A binder at this site has to satisfy two kinds of chemistry at once, because acidic side chains and backbone groups that seek hydrogen bonds lie beside greasy methionine, proline and aromatic residues. These strands and loops belong to a RecJ OB domain-containing protein from a Gemmatimonadota bacterium, and the binder was a nanobody. Nothing was measured: all structures and outcomes here came from a model that predicts structure.

Target sequence: MSLPDVPGRGRESLQGVDMELAAKNHKATFRVLDSMEAPHGGWFLKLRFAAGDAPTLRELKGATLLVSSPDEATSFEVKVHGFPLFGGHPSDDRLHRTGRVDLHVAVLDGNERSIGLKWKVSGPLQ

Starting nanobody: QVQLVESGGGLVQAGGSLRLSCAASGFTLGDYQANWFRRAPGKEREFVAAISQSGDFTFYTDSVQGRFTISRDHAKNTVSLQMNSLRPEDTAVYYCAAGFGGRGKNIAYWGQGTRVTVSA

Folding the sequences together gives this model.
Amino acid sequence: MSLPDVPGRGRESLQGVDMELAAKNHKATFRVLDSMEAPHGGWFLKLRFAAGDAPTLRELKGATLLVSSPDEATSFEVKVHGFPLFGGHPSDDRLHRTGRVDLHVAVLDGNERSIGLKWKVSGPLQ
Amino acid sequence: QVQLVESGGGLVQAGGSLRLSCAASGFTLGDYQANWFRRAPGKEREFVAAISQSGDFTFYTDSVQGRFTISRDHAKNTVSLQMNSLRPEDTAVYYCAAGFGGRGKNIAYWGQGTRVTVSA
């Protein structure tokens, strides 16, 4: 069991809460605003924070995140390699104030995968 | 009928410019990363430029950085490649591609290509 538990936003709680769960409330959820597979490998993602506890950049660097299609039919894990410098220096304040962060990620399972607009990205995973 | 059609190729002298265009029909190009590839005579097809679905990220191969500009127009369902300061080594057939892979692996649609010849 294990799961992480605690709030972020997730405590929408047992009174009406969704049990998937729920009980672990620190995972952040982001939506993909833009994506591009990098020519030298990996994906660049422009993300908007949507729910849960917003992580710090230290928590994101090297982290594993779950990427899911909007219909949730496809999910796979990615590892954060870093923070691309498209127009600004990334910082915790920028992420927490604006809800936006850009990531460079690698797909972990070795499969050909695509990441599109409005996809969900959640984590960090444990 | 689903297709990508490139246009704008031709013969140009070194130092000149050309603008390539790629129009999608039968599907929405904005649902995809758009890419340009090229194949020079006797060589394998190589990546040239890519633009993200929304247009916020662009990438270029090193030999064209600073000379070529990729752009997209969602309302016209097109992607374009402005090629400036052309060199003879830019001579190739240029292909538009719609897909999520800039390395050619996850391309959903390819155009048939437009020929660019740069004379010395």
């Amino acid at each position: 069991m294990s799961l992480p538990d605690v709030p972020g936003r997730g405590r929408e709680s047992l009174q009406g809460v969704d049990m998937e769960l729920a009980a672990k409330n620190h995972k952040a959820t982001f939506r993909v605003l833009d994506s591009m597979e990098a020519p030298h490998g990996g994906w660049f993602l422009k993300l908007r924070f949507a729910a849960g506890d917003a992580p710090t950049l230290r928590e994101l660097k090297g982290a594993t995140l779950l990427v899911s299609s909007p219909d949730e039919a496809t999910s796979f894990e990615v590892k954060v390699h870093g923070f691309p410098l498209f127009g600004g220096h990334p910082s915790d304040d920028r992420l927490h104030r604006t809800g936006r962060v850009d990531l460079h990620v690698a797909v972990l399972d070795g499969n050909e995968r695509s990441i599109g607009l409005k996809w969900k990205v959640s984590g960090p995973l444990q | 009928q689903v297709q990508l059609v490139e246009s704008g190729g031709g013969l140009v002298q070194a130092g000149g410019s050309l603008r390539l265009s790629c129009a999608a029909s039968g599907f929405t190009l904005g649902d995809y990363q758009a890419n340009w590839f090229r194949r020079a005579p006797g060589k394998e097809r190589e990546f040239v430029a890519a633009i993200s679905q929304s247009g916020d990220f662009t990438f270029y191969t090193d030999s064209v950085q600073g000379r070529f500009t990729i752009s997209r127009d969602h309302a016209k369902n097109t992607v374009s490649l402005q090629m400036n300061s052309l060199r003879p080594e830019d001579t190739a057939v240029y292909y538009c591609a719609a897909g999520f892979g800039g390395r050619g692996k996850n391309i959903a649609y390819w155009g048939q290509g437009t020929r660019v010849t740069v004379s010395a």

Residues are numbered sequentially along each chain, not by an antibody scheme. All replacements were made in the nanobody, within its three binding loops, CDR1 to CDR3.

## Mutant 1: Gln33Thr

In CDR1, Gln33 lay against target Met36 and hydrogen-bonded to the backbone of target Glu37. With Gln33Thr, predicted affinity decreased sharply. The mutant could not be placed reliably on the target, but threonine was probably too short to reach that backbone.

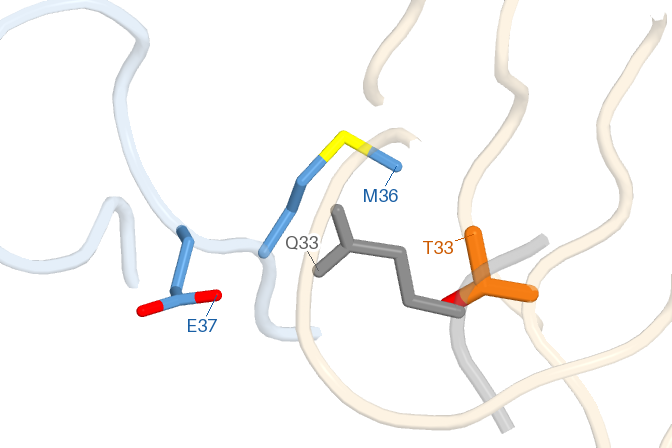
Gln33Thr beside target Met36 and Glu37, with the old side chain gray, the new one orange and target residues blue. Here and below, any dashes link polar atoms that lie close in one sampled model; the description keeps to bonds found in a majority of the models.

## Mutant 2: Ala50Phe, Gly55Pro, Arg103Lys

Ala50 and Gly55 in CDR2 only grazed target Met36 and Asp34, respectively, while Arg103 in CDR3 formed a salt bridge with target Glu37. Replacing all three was expected to hurt. No dependable complex emerged, leaving added bulk, a stiffened loop and an altered salt bridge as possible causes.

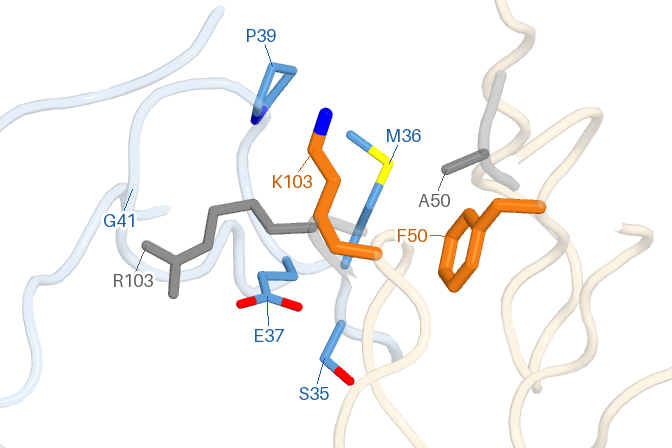
Arg103Lys and Ala50Phe near target Met36, Glu37 and Pro39.

## Mutant 3: Gln33Met

Gln33Met removed the amide from the residue that met target Met36 and the Glu37 backbone. The modelled interaction got much weaker, and its geometry was uncertain. Methionine roughly matches glutamine in length, so reach alone seemed insufficient without the hydrogen bond.

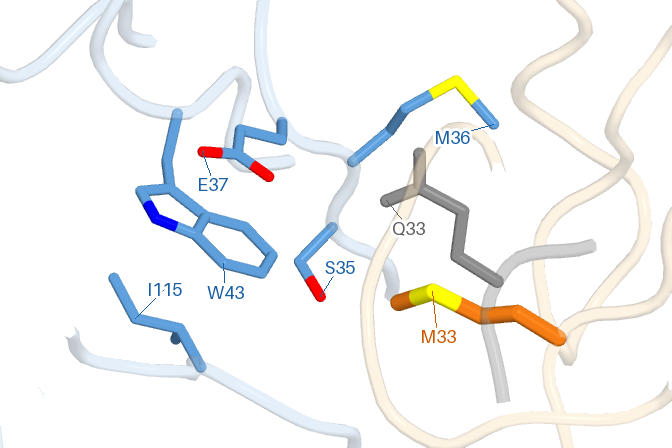
Gln33Met with target Met36, Glu37 and Trp43.

## Mutant 4: Phe57Pro, Phe59Ser

Two CDR2 rings were replaced together. Phe57 had touched target Met36, Phe44, Leu45, Lys46 and Phe86, and Phe59 had covered target Met36, Pro39 and His40. This mutant was predicted to bind far worse. It found no convincing placement, plausibly because so much nonpolar packing was gone, although the two replacements could not be judged separately.

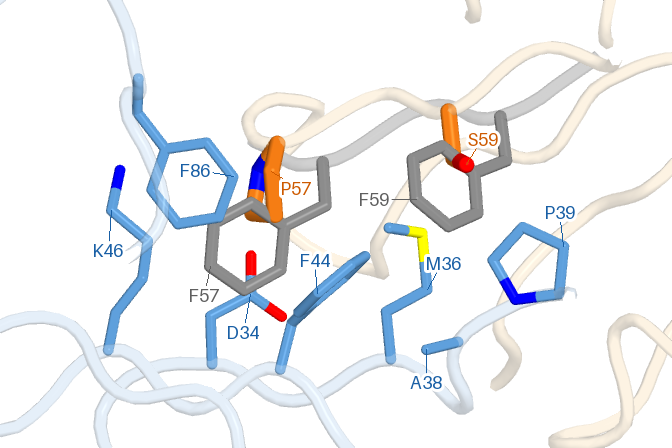
Phe57Pro and Phe59Ser among target Met36, Pro39, Phe44 and Phe86.

## Mutant 5: Asp56Arg

Asp56 in CDR2 rested on target Lys46 and made a backbone hydrogen bond to target Asp34, with the two negative charges close together. Predicted affinity decreased with Asp56Arg, and the new contacts were unresolved. Arginine may have traded repulsion from target Asp34 for repulsion from target Lys46.

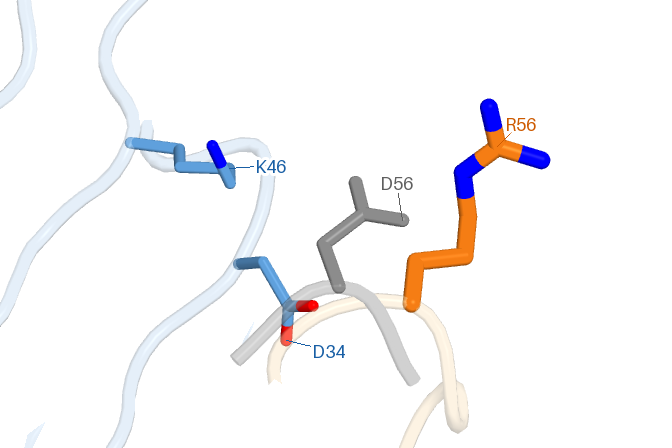
Asp56Arg alongside target Asp34 and Lys46.

## Mutant 6: Gln33Tyr, Phe100Leu

This pair changed Gln33, the partner of target Met36 and Glu37, and Phe100 in CDR3, which leaned on target Trp43 and Ser114. It was expected to hurt badly. There was no trustworthy arrangement to inspect, but losing glutamine's hydrogen bond would fit the earlier single replacements.

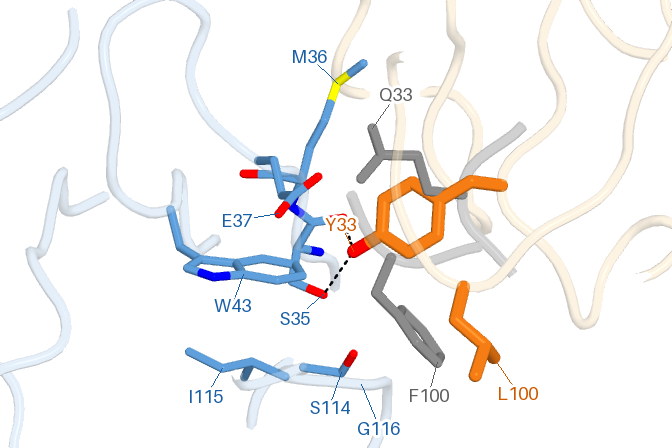
Gln33Tyr and Phe100Leu near target Met36, Glu37, Trp43 and Ser114.

## Mutant 7: Phe100Ser

Phe100Ser put a small polar group in place of the ring against target Trp43 and Ser114. The modelled interaction got stronger, and this mutant succeeded the starting nanobody as the best design so far. Ser100 kept only the contact with target Trp43, while the backbone of binder Gly55 gained a hydrogen bond to target Asp34. Less bulk in CDR3 may have let CDR2 settle more closely.

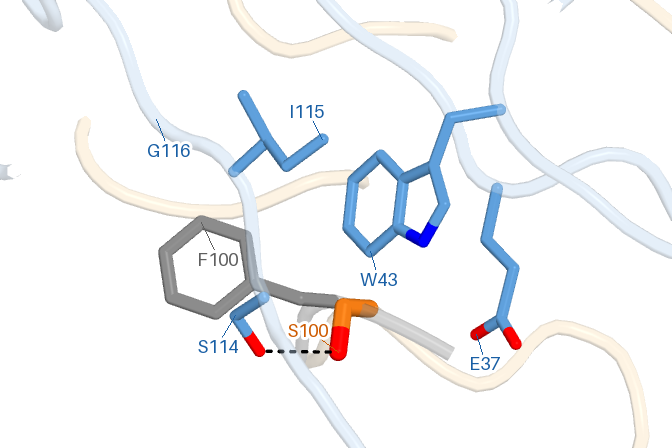
Phe100Ser with target Glu37, Trp43 and Ser114.

## Mutant 8: Ala50Trp

With Ser100 carried forward, Ala50Trp enlarged a CDR2 residue that had just brushed target Met36. Predicted affinity decreased steeply. No reliable complex was obtained, and the light contact may have marked a gap too narrow for a ring, consistent with the mutant containing Ala50Phe.

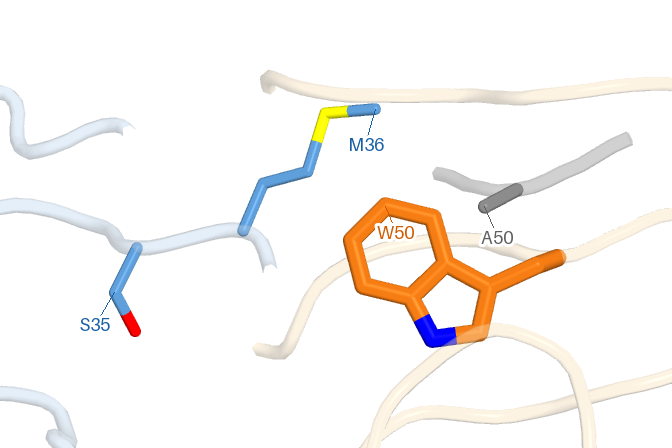
Ala50Trp next to target Ser35 and Met36.

## Mutant 9: Gln33Trp, Gln53Lys, Phe57Leu

Gln33 engaged target Met36 and Glu37, Gln53 in CDR2 hydrogen-bonded with target Asp34, Ser35 and Leu117, and Phe57 sat among target Met36, Phe44, Phe86 and their neighbours. The triple mutant was predicted to bind much worse. Its contacts could not be established. Losing Gln33 could have been enough, so the result said little about the other two positions.

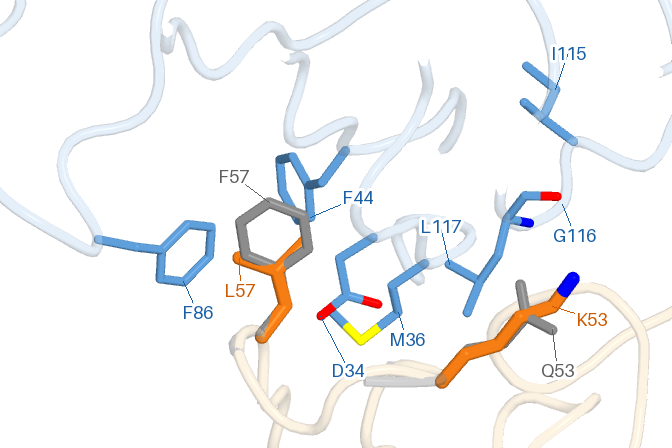
Phe57Leu and Gln53Lys overlaid on the earlier design's pose, near target Asp34, Met36, Phe44 and Leu117.

## Mutant 10: Ser54Leu, Asp56Phe

In CDR2, Ser54 hydrogen-bonded to the backbone of target Leu33, Asp56 touched target Lys46, and both lay against target Asp34. Predicted affinity increased greatly with the two replacements, making this the best design so far.

Both positions kept their backbone hydrogen bonds to target Asp34. Leu54 gave up the bond to target Leu33 but reached target Leu117, and Phe56 lay on target Asp34 and Lys46. Binder Ser52 lost touch with target Met36. Added nonpolar packing and relief of charge repulsion were both plausible contributors.

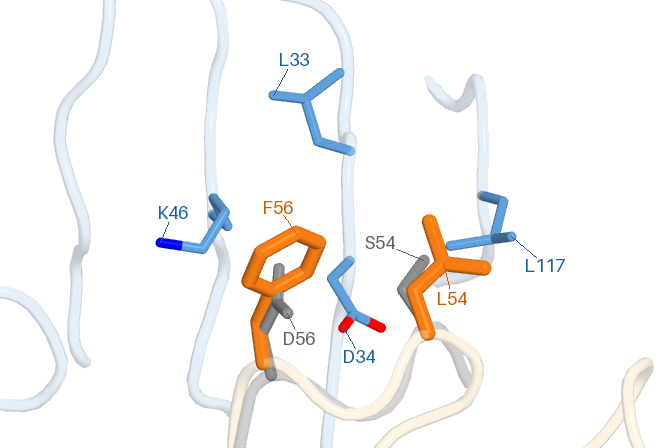
Ser54Leu and Asp56Phe with target Leu33, Asp34, Lys46 and Leu117.

## Mutant 11: Phe56Glu

Phe56Glu placed an acid where the ring had met target Asp34 and Lys46. The modelled interaction got weaker, so Phe56 stayed. Glu56 had the same partners, and contacts alone did not explain the difference. Renewed negative charge near target Asp34 was a likely cost.

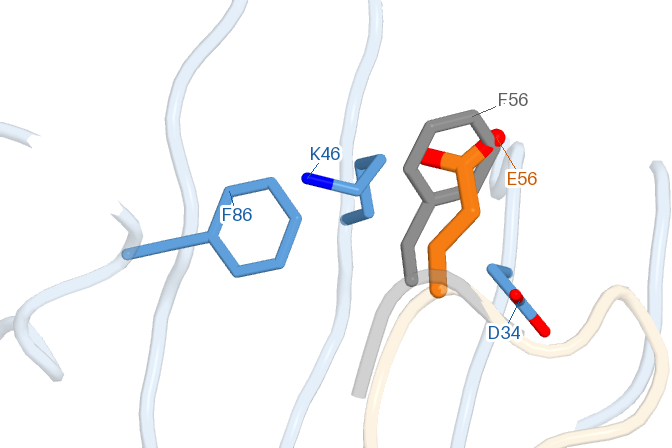
Phe56Glu beside target Asp34, Lys46 and Phe86.

## Mutant 12: Gln53His, Phe56Met, Arg103Asp

Gln53 contacted target Asp34 and Leu117, Phe56 covered target Asp34 and Lys46, and Arg103 by now only skimmed target Gly41. Together, their replacements were expected to hurt severely.

His53 and Met56 retained their partners, and new hydrogen bonds joined binder His53 to target Ser35 and binder Ser100 to target Glu37. However, Asp103 made no lasting contact, and binder Lys105 came away from target Glu112. An acid in CDR3 may have suited this glutamate-bearing surface poorly, despite the extra hydrogen bonds.

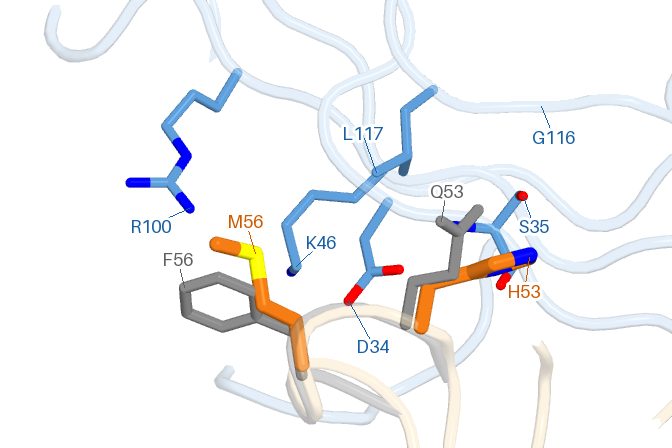
Gln53His and Phe56Met near target Asp34, Ser35, Lys46 and Leu117.

## Mutant 13: Leu54Lys, Gly55Thr, Gly102Ser

Leu54 and Gly55 held target Asp34 through their backbones, with Leu54 also touching target Leu117, while Gly102 in CDR3 scarcely reached target Glu37. The mutant was predicted to bind far better and became the best design so far.

Lys54 and Thr55 preserved the old contacts. Ser102 hydrogen-bonded to target Glu37 and Ala38, binder Arg103 gained packing and a backbone hydrogen bond with target Glu37, and binder Ser52 returned to target Met36. Hydrogen bonds from binder Gln53 to target Asp34 and binder Asn106 to target Glu112 disappeared. Firmer CDR3 anchoring and a positive charge near target Asp34 could both have helped, but no replacement was tested alone.

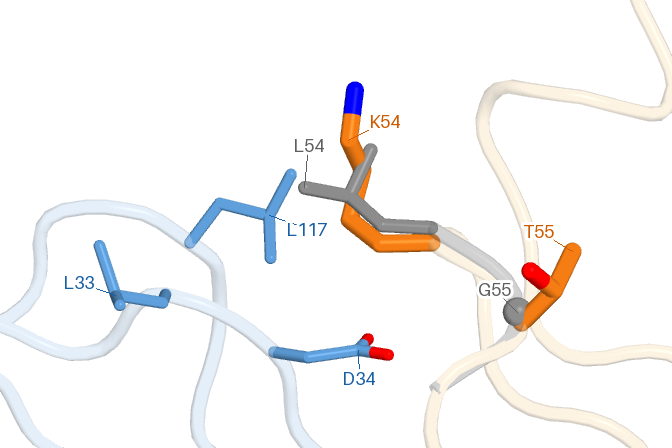
Leu54Lys and Gly55Thr with target Leu33, Asp34 and Leu117.

## Mutant 14: Phe57Arg, Lys105Asp

Phe57 occupied the patch around target Met36, Phe44 and Phe86, and Lys105 in CDR3 met target Glu112 through packing and a backbone hydrogen bond. Replacing both made the modelled interaction far weaker, with no well-defined binding geometry. Charge in a greasy patch and an acid beside a glutamate were each potentially costly.

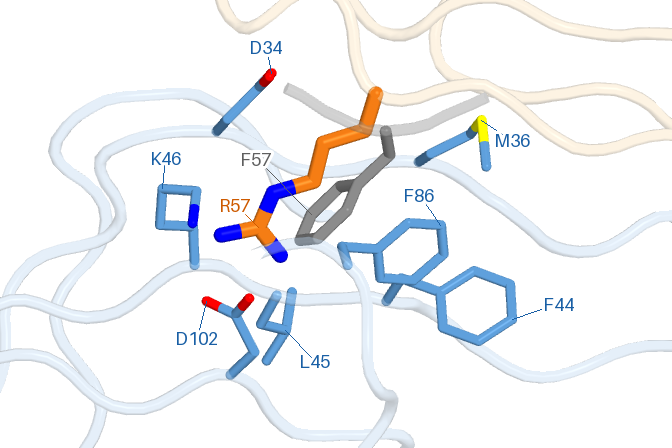
Phe57Arg superimposed on the earlier design's pose, among target Met36, Phe44, Lys46 and Phe86.

## Mutant 15: Gln33Trp, Arg103Tyr

Aromatic rings replaced Gln33, still against target Met36 and Glu37, and Arg103, now lying along target Glu37, Pro39 and Gly41. A large decrease in predicted affinity followed. The nanobody's position was uncertain, as with every other loss of Gln33, so the effect of Tyr103 remained unknown.

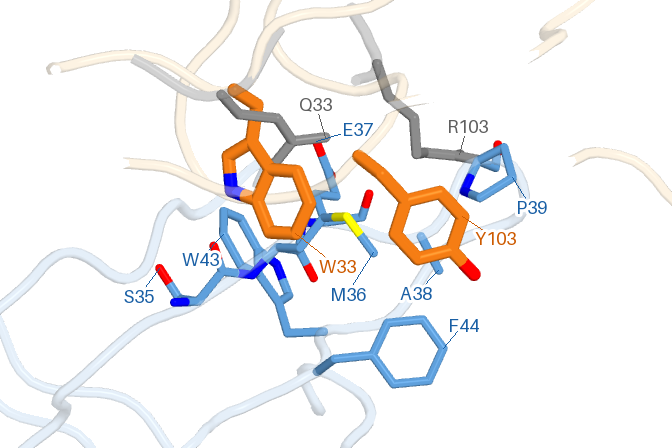
Arg103Tyr and Gln33Trp laid over the earlier design's pose, near target Met36, Glu37, Pro39 and Trp43.

## Mutant 16: Lys54Asn, Phe59Leu, Lys105His

Lys54 touched target Asp34 and Leu117, Phe59 spanned target Met36, Pro39 and Phe44, and Lys105 held target Glu112. This combination was predicted to bind much worse and was not kept.

Asn54 gained a hydrogen bond to target Leu33 but left target Leu117, Leu59 fell short of target Phe44, and His105 had no stable partner. Binder Gln33 also lost its hydrogen bond, and binder Phe47 and Ser52 lost packing. Removing a ring and two positive charges may have loosened the whole interface.

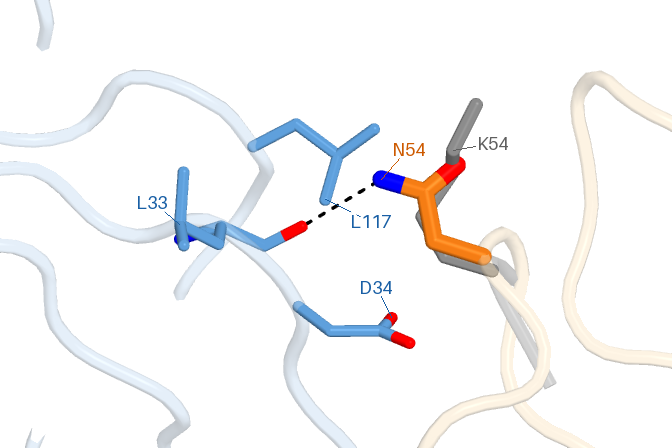
Lys54Asn beside target Leu33, Asp34 and Leu117.

## The resulting design

Mutant 13 was the best overall and was predicted to bind far better than the starting nanobody. Relative to that start, it carried Ser54Lys, Gly55Thr, Asp56Phe, Phe100Ser and Gly102Ser.

Final nanobody: QVQLVESGGGLVQAGGSLRLSCAASGFTLGDYQANWFRRAPGKEREFVAAISQKTFFTFYTDSVQGRFTISRDHAKNTVSLQMNSLRPEDTAVYYCAAGSGSRGKNIAYWGQGTRVTVSA

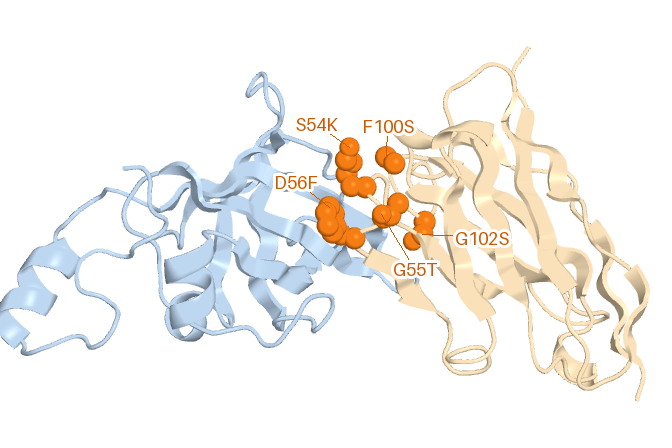
The final complex, with the target pale blue, the binder pale orange and side chains that differ from the start as orange spheres.

The predictions favored glutamine at binder position 33, bonded to the backbone of target Glu37, and phenylalanines at 57 and 59, covering the patch around target Met36 and Phe44. They also favored a CDR2 backbone that gripped target Asp34, with a neutral ring at 56 and a side chain at 54 long enough to reach target Leu117. In CDR3, the preferred pattern was small serines at 100 and 102, with Arg103 and Lys105 facing the target's glutamates.

Only binder positions 33, 50, 56 and 100 were varied alone, so the other preferences rested on combinations. On that evidence, the predictions argued against replacing Gln33, crowding position 50, removing the rings at 57 and 59, placing arginine at 56, or putting acids at 56, 103 or 105.